Binder mutations against a PfkB domain protein

The target was a carbohydrate kinase PfkB domain-containing protein from Tylenchomorpha.

Target sequence: MGKRVLIVGLCCLDVVSYLDNFPVEDSDNRVFDSRICLGGNATNSTIVFNQLSSKCKDINCELFAALPNNNKLVDELIEKSGINIGKSVRRVNSECPLSTVIINKKNGSRTILHYRGNLEEITFEEFYNAFGQEIRDGKLDWIHFEGLN

Starting minibinder sequence: MKVSYNRENGKESKIESLSKLSPFEEVTDIERKGDIITSTITDFRGKEYKARLDIKEQSVEVKKV

This is the structural model for those sequences.
């Protein structure tokens, strides 16, 4: 009975390292904190949207992304996040895209190295097959497409 | 039905731009008055943003404090 929100785009893994200076090339560095979390522009937007709407029973937000099949770490992170992946597409024989993120705590910079791998992005046909009828029936209130930069 | 797209990197945050706050540290002070939800978002640098979700207009605005 409430609003239905669909966010379409990338889901990836982020490996985040925190340090106080950007590493010198060809050096061995110890970081003072590290996290492995879900990433990708659509996934990040979904997580923040869910937190913003966490006290609302009349908003339902769903992610539509391509996901690797049979990747235990990705599946555990999705479960922990509480993201509704709905009709997201599972792809066999595919890596999860990966971002290496370096956070320089001293100056606040964020450096991102992104590896796309072989995970094919959602196609228009897949989107249409998943949501075309619901769109024709007026059952979706807000669709947001996150693009790649 | 509203359709929106992430248009440009580096512009002021909207729902289309929430991803730029990642990795974020926390969302606090969530308050709802009717169709308007407000909160404070703190990003990885410790910078605070005021967020406003309008359920009726289906928009999110995020502005640096």
């Amino acid at each position: 009975m409430g609003k239905r929100v669909l966010i379409v785009g990338l889901c990836c893994l982020d490996v985040v390292s925190y340090l106080d200076n950007f590493p010198v090339e060809d050096s061995d560095n110890r970081v003072f904190d590290s996290r492995i979390c879900l990433g990708g522009n659509a996934t990040n937007s979904t997580i923040v949207f869910n937190q913003l709407s966490s006290k609302c029973k009349d908003i339902n937000c769903e992610l539509f992304a391509a996901l690797p099949n049979n990747n235990k770490l990705v599946d555990e992170l999705i479960e922990k996040s509480g993201i509704n992946i709905g009709k997201s597409v599972r792809r066999v024989n595919s890596e999860c895209p990966l971002s290496t993120v370096i956070i320089n705590k001293k100056n606040g910079s964020r450096t991102i190295l992104h590896y796309r791998g072989n995970l094919e992005e959602i196609t228009f046909e897949e989107f249409y097959n998943a949501f075309g009828q619901e769109i024709r029936d007026g059952k979706l209130d807000w669709i947001h497409f996150e693009g790649l930069n | 039905m509203k359709v929106s797209y992430n248009r440009e990197n580096g512009k002021e945050s909207k729902i289309e731009s929430l991803s730029k706050l990642s990795p974020f540290e926390e969302v606090t002070d969530i308050e709802r008055k009717g169709d308007i939800i407000t909160s404070t978002i703190t990003d990885f640098r410790g910078k605070e943003y005021k967020a406003r979700l309008d359920i009726k207009e289906q928009s999110v605005e995020v502005k640096k404090v």

Every structure and every verdict on binding here came from computation, not measurement.

The first variant combined the binder mutations L18→V, A51→H and I55→F. Helical L18 had rested against target S45 and V48, strand residue A51 had grazed target L52, and loop residue I55 had touched target K3 and I59. The predicted outcome was a large loss of affinity. No reliable pose emerged, so contacts could not explain it.

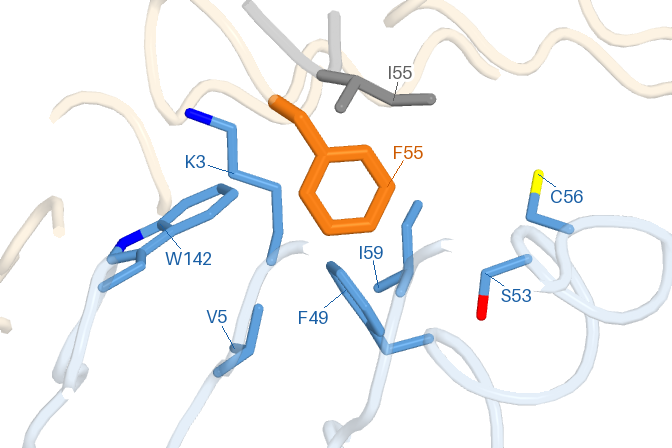
Binder I55→F overlaid on the earlier pose, with the old side chain gray, the new one orange, and target residues including K3, F49 and I59 blue. Throughout, dashed lines are the polar contacts of just the one model drawn; the text goes by what most predictions agree on, which may be fewer bonds.

The next variant joined L18→V, again facing target S45 and V48, to the loop mutations M1→R and F44→E. M1 had nestled among target I135, L140, D141 and I143, and F44 against target I103 and R110. Against the running best, still the starting design, this variant likely lost heavily on predicted binding. It could not be placed with confidence. Shortening L18 was a suspect shared with the previous variant, but putting charges into hydrophobic contacts could also have been responsible.

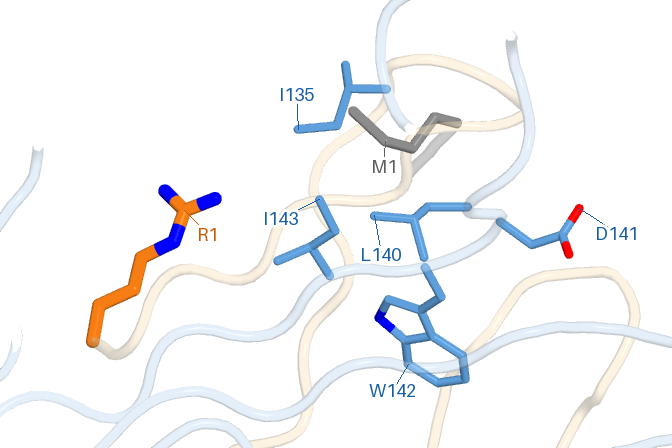
Binder M1→R overlaid on the earlier pose, beside target I135, L140, D141 and I143.

I37→P altered a strand residue that lay against target C56. In a word, the prediction was neutral, and the mutation was not kept. Proline preserved that contact, suggesting that a compact nonpolar side chain sufficed. Elsewhere, binder L53 reached target L52, and binder S19 lost its backbone hydrogen bond with target S45.

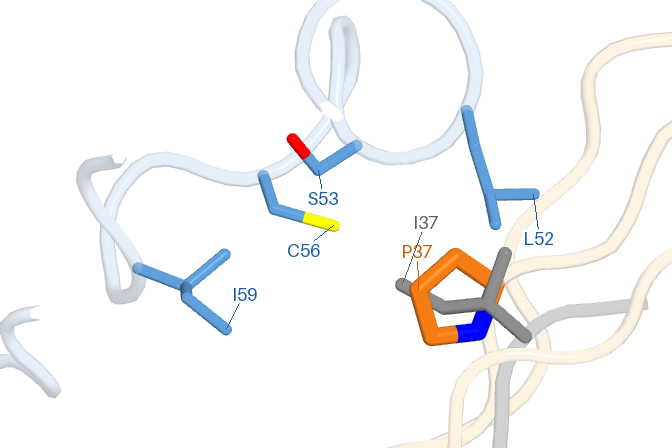
Binder I37→P with target L52, C56 and I59.

S19→L replaced a helix residue that touched target N41 and shared a backbone hydrogen bond with target S45. The modelled interaction suffered. Leucine still met N41 but lost the bond, and binder I55 left target K3. Since the same bond had vanished harmlessly with I37→P, a bulky nonpolar group in polar surroundings seemed the likelier problem.

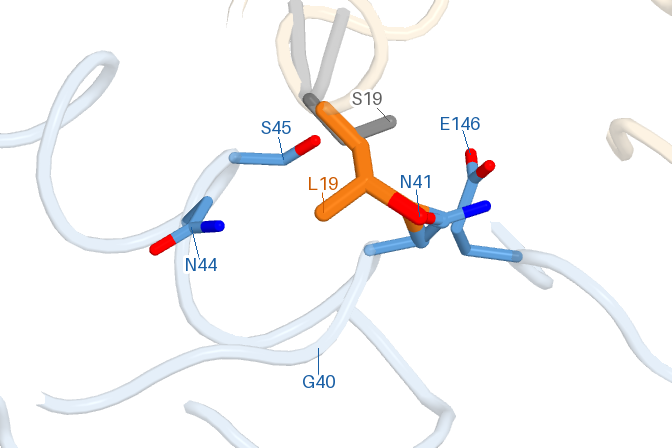
Binder S19→L with target N41, S45 and E146.

V3→L lengthened a side chain on the binder's first strand that leaned on target F145. The predicted outcome was essentially unchanged affinity. Leucine met target I143 instead, apparently trading one hydrophobic partner for another. Although binder E25 also gained a salt bridge to target R110, the starting design remained the running best.

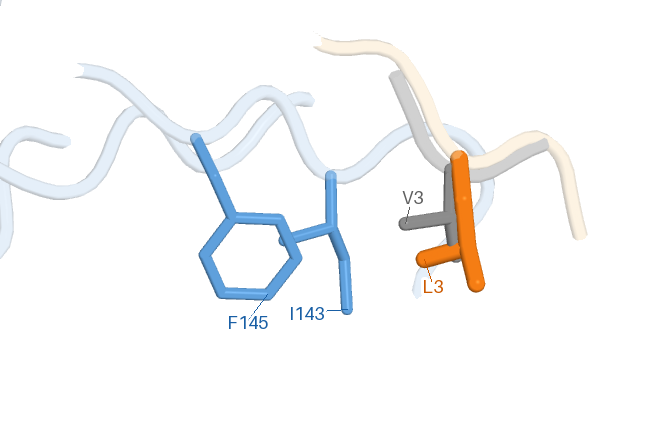
Binder V3→L with target I143 and F145.

R32→N changed a strand residue that touched target C56 and formed a salt bridge with target D58. Against the running best, it likely tied on predicted binding. Asparagine kept the C56 contact and hydrogen-bonded to D58, while the pose shifted and binder S17 bonded to target S45. These neutral polar contacts may have offset the missing charge pair.

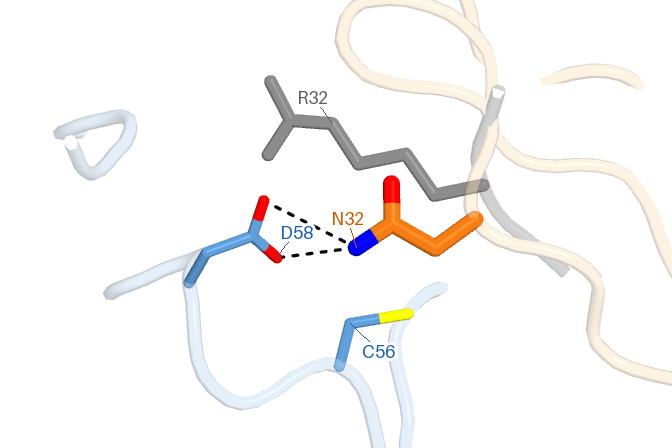
Binder R32→N with target C56 and D58, the old binder overlaid on the new pose.

M1→N, K2→M and N6→H arrived together, in and around the first strand. M1 had occupied the patch around target I135 and L140. K2 had paired its backbone with target D141 and I143, and N6 with target F145. In a word, predicted binding was worse. N1 only brushed target L140, M2 scarcely reached target I143 and F145, and H6 had no stable partner. Loss of this backbone pairing probably mattered, though no single mutation could be blamed.

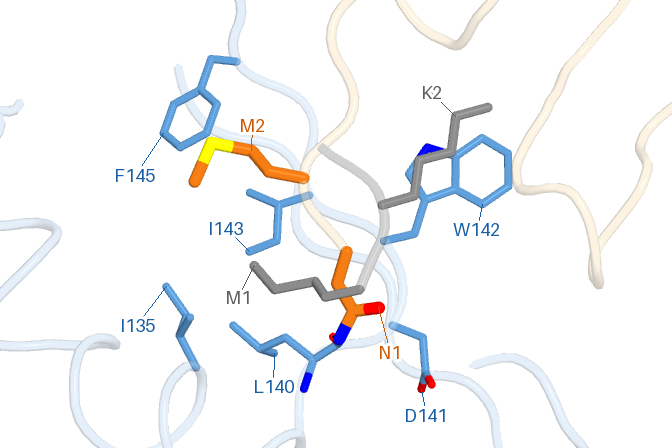
Binder M1→N and K2→M with target I135, L140, D141, I143 and F145.

Another variant carried E16→Y, I37→A and I55→E. Loop residue E16 had skimmed target H144 and E146, I37 had met target C56, and I55 target K3 and I59. The modelled interaction was largely unaffected. Y16 stayed peripheral, A37 made only glancing contact, and E55 lay against target C56 and I59. Binder R32 lost its salt bridge, perhaps balanced by new hydrogen bonds from binder F24 and E25 to target R35 and Y18, respectively.

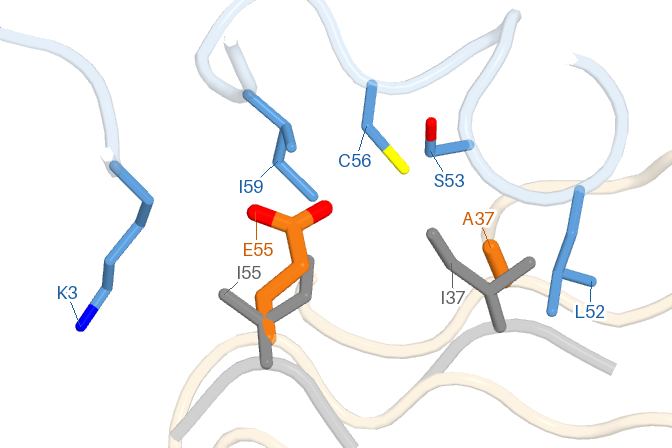
Binder I55→E and I37→A with target K3, L52, C56 and I59.

I55→V trimmed the loop side chain lying against target K3 and I59. The predicted outcome was no appreciable change in affinity, and isoleucine stayed. Valine held both contacts, so the extra carbon appeared dispensable in this design.

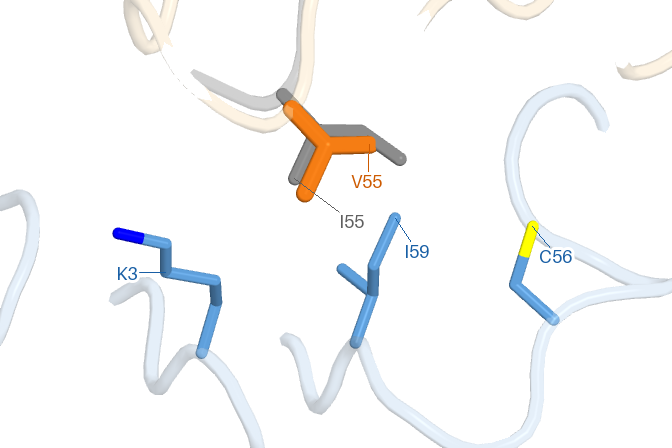
Binder I55→V with target K3, C56 and I59.

S19→Y, F44→Q and L53→F came next. S19 had contacted target N41 and S45, F44 target I103 and R110, and strand residue L53 target F49. Against the running best, the combination likely lost on predicted binding. Y19 touched target N41 and E146, Q44 hydrogen-bonded with target Y18 and R110, and F53 spread across target F49, L52 and I59. Bulk at position 19, as with leucine, or the loss of aromatic packing at 44 may have outweighed the added contacts.

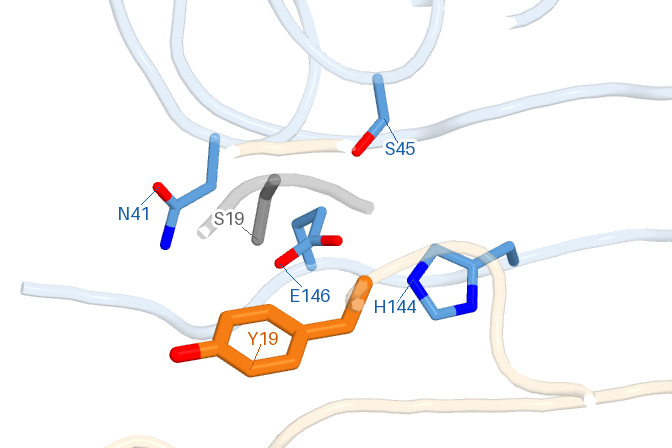
Binder S19→Y with target N41, S45, H144 and E146, the old binder overlaid on the new pose.

N6→S shortened the loop residue just past the first strand, which paired its backbone with target F145 and touched target E146. In a word, predicted binding was better, and this variant became the running best. Serine retained those contacts and added a hydrogen bond to the backbone of target G147. Its short side chain probably put a hydroxyl at the right distance to secure the end of the strand pairing.

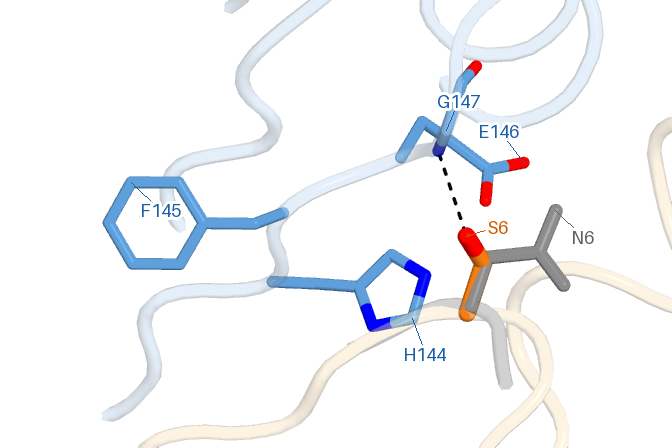
Binder N6→S with target F145, E146 and G147.

With S6 carried forward, the next variant introduced S4→T, I55→L and Q58→Y. Strand residue S4 had hydrogen-bonded to target W142 and H144 and paired with the backbone of target I143 and F145. I55 had touched target K3 and I59, and strand residue Q58 target D141 and W142. The strength of the modelled interaction was about the same, and the variant was set aside. The pose shifted: T4 lost steady contact, L55 met target F49 and I59, and Y58 stayed against target D141 and W142. New contacts from binder M1 to target F49 and H144 may have compensated.

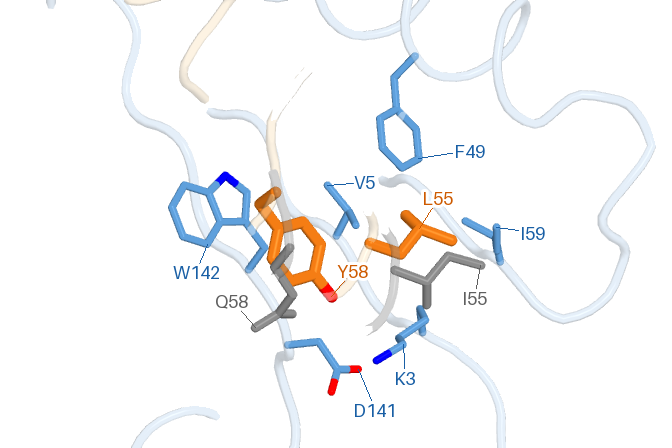
Binder Q58→Y and I55→L with target F49, I59, D141 and W142.

K2→L, S39→P and I41→E all fell in strands. Besides its backbone pairing, K2 had lain against target W142, while S39 had grazed target L52, and I41 target V48 and L52. The predicted outcome was a large loss of affinity. There was no trustworthy pose to inspect. Proline might have disrupted its strand, or glutamate brought charge too near a hydrophobic surface, but neither effect was isolated.

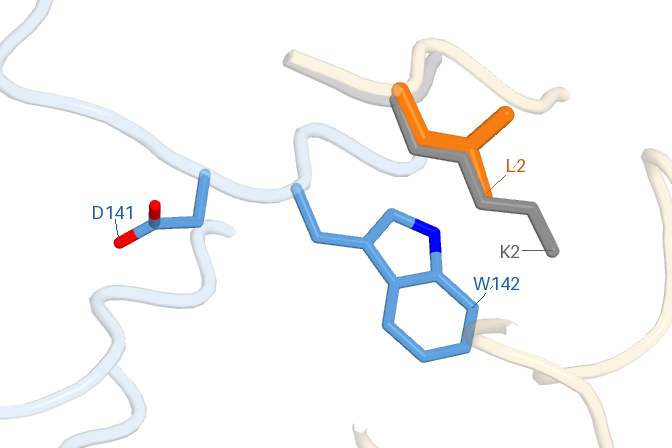
Binder K2→L with target D141 and W142.

Y5→F, S22→A and Q58→Y were then combined. Strand residue Y5 had rested on target F145, and helical S22 had touched target N44 and made a backbone hydrogen bond with target R110. Q58 had bonded to the backbone of target D141 and lain against target W142. Against the running best, this variant likely won on predicted binding, and all three mutations were carried forward. F5 still met F145, A22 lay against target N41, and Y58 kept touching D141 and W142 while contacting and hydrogen-bonding to target K3. Binder F44 also gained target G108, and binder L53 target W142. Tyrosine's ring and hydroxyl plausibly suited the site, but it had also appeared in a neutral variant, so the credit belonged to the set.

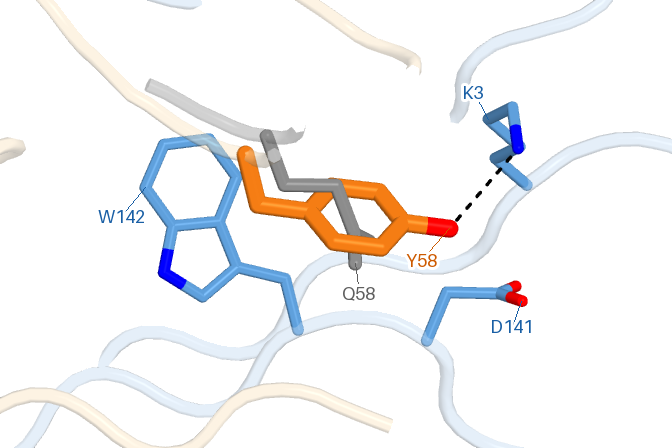
Binder Q58→Y with target K3, D141 and W142.

S4→T, N9→G and E16→A followed. S4 had hydrogen-bonded along target W142 to F145, loop residue N9 had lacked a stable partner, and E16 had brushed target H144. The modelled interaction suffered. Threonine kept serine's bonds, G9 remained free, and A16 made only light contact. Binder K2 no longer packed against target W142, nor binder F44 against target G108, but the contacts gave no clear cause.

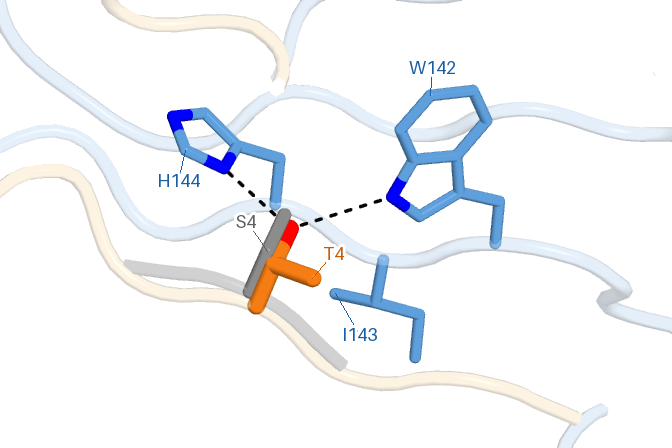
Binder S4→T with target W142, I143 and H144.

Another variant combined E25→K, E26→D and I55→K. On the second strand, E25 had formed a salt bridge with target R35, and E26 had skimmed target Q51. I55 had touched target I59 and made a backbone hydrogen bond with target K3. The predicted outcome was a large loss of affinity. K25 and D26 found no lasting partners, while K55 stayed against I59 and formed a salt bridge with target D58. Reversing the charge opposite R35 was a plausible cause, although the accompanying mutations may have contributed.

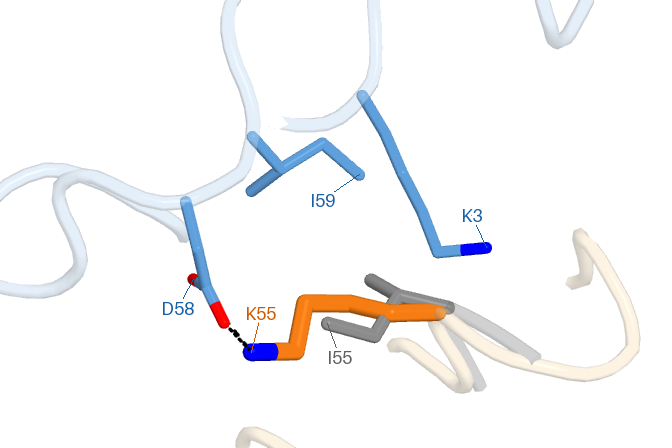
Binder I55→K with target K3, D58 and I59.

I55→V was tried on the updated running best, where isoleucine touched target I59 and bonded through the backbone with target K3. Against that design, it likely lost on predicted binding. Valine preserved both interactions, though binder F44 slipped from target G108. The local contacts did not explain why a previously neutral mutation now carried a cost.

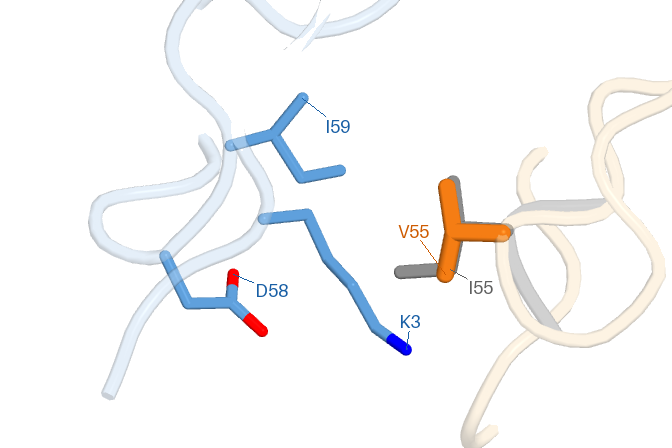
Binder I55→V with target K3, D58 and I59.

The overall best design carried Y5→F, N6→S, S22→A and Q58→Y. It was predicted to bind far better than the start, with a confidently modelled interface.

Final sequence: MKVSFSRENGKESKIESLSKLAPFEEVTDIERKGDIITSTITDFRGKEYKARLDIKEYSVEVKKV

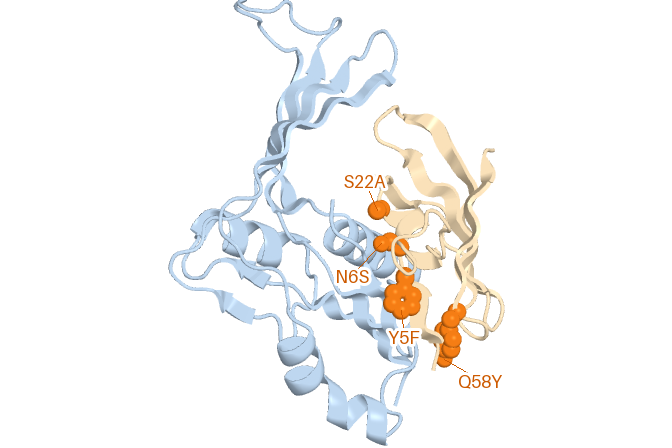
The final complex, with the target pale blue, the binder pale orange and the side chains that differ from the start as orange spheres.

The predictions favored a binder whose first strand paired with the target backbone from D141 to F145. Along that stretch, the best design had a hydrophobic M1 near target I135 and L140, nonpolar V3 and F5 on target F145, and small hydroxyl side chains at 4 and 6. Serine at 6, reaching target G147, was the only gain traced to a single mutation.

The favored design also covered the target helix around V48, F49 and L52 with binder leucines 18, 21 and 53, and kept a small polar S19 bonded to target H144 and E146. Aromatic F44 lay against target I103 and R110, and Y58 against target K3 and W142. Acidic E25 faced target R35, while position 32 accepted arginine or asparagine opposite target D58. Isoleucine was the safest choice at 55, where tolerance depended on the rest of the design.

The predictions argued against bulk at binder position 19. Less certainly, because these mutations came in groups, they also disfavored shortening L18, making M1 or F44 polar, reversing the charge at 25, and placing proline at 39 or glutamate at 41.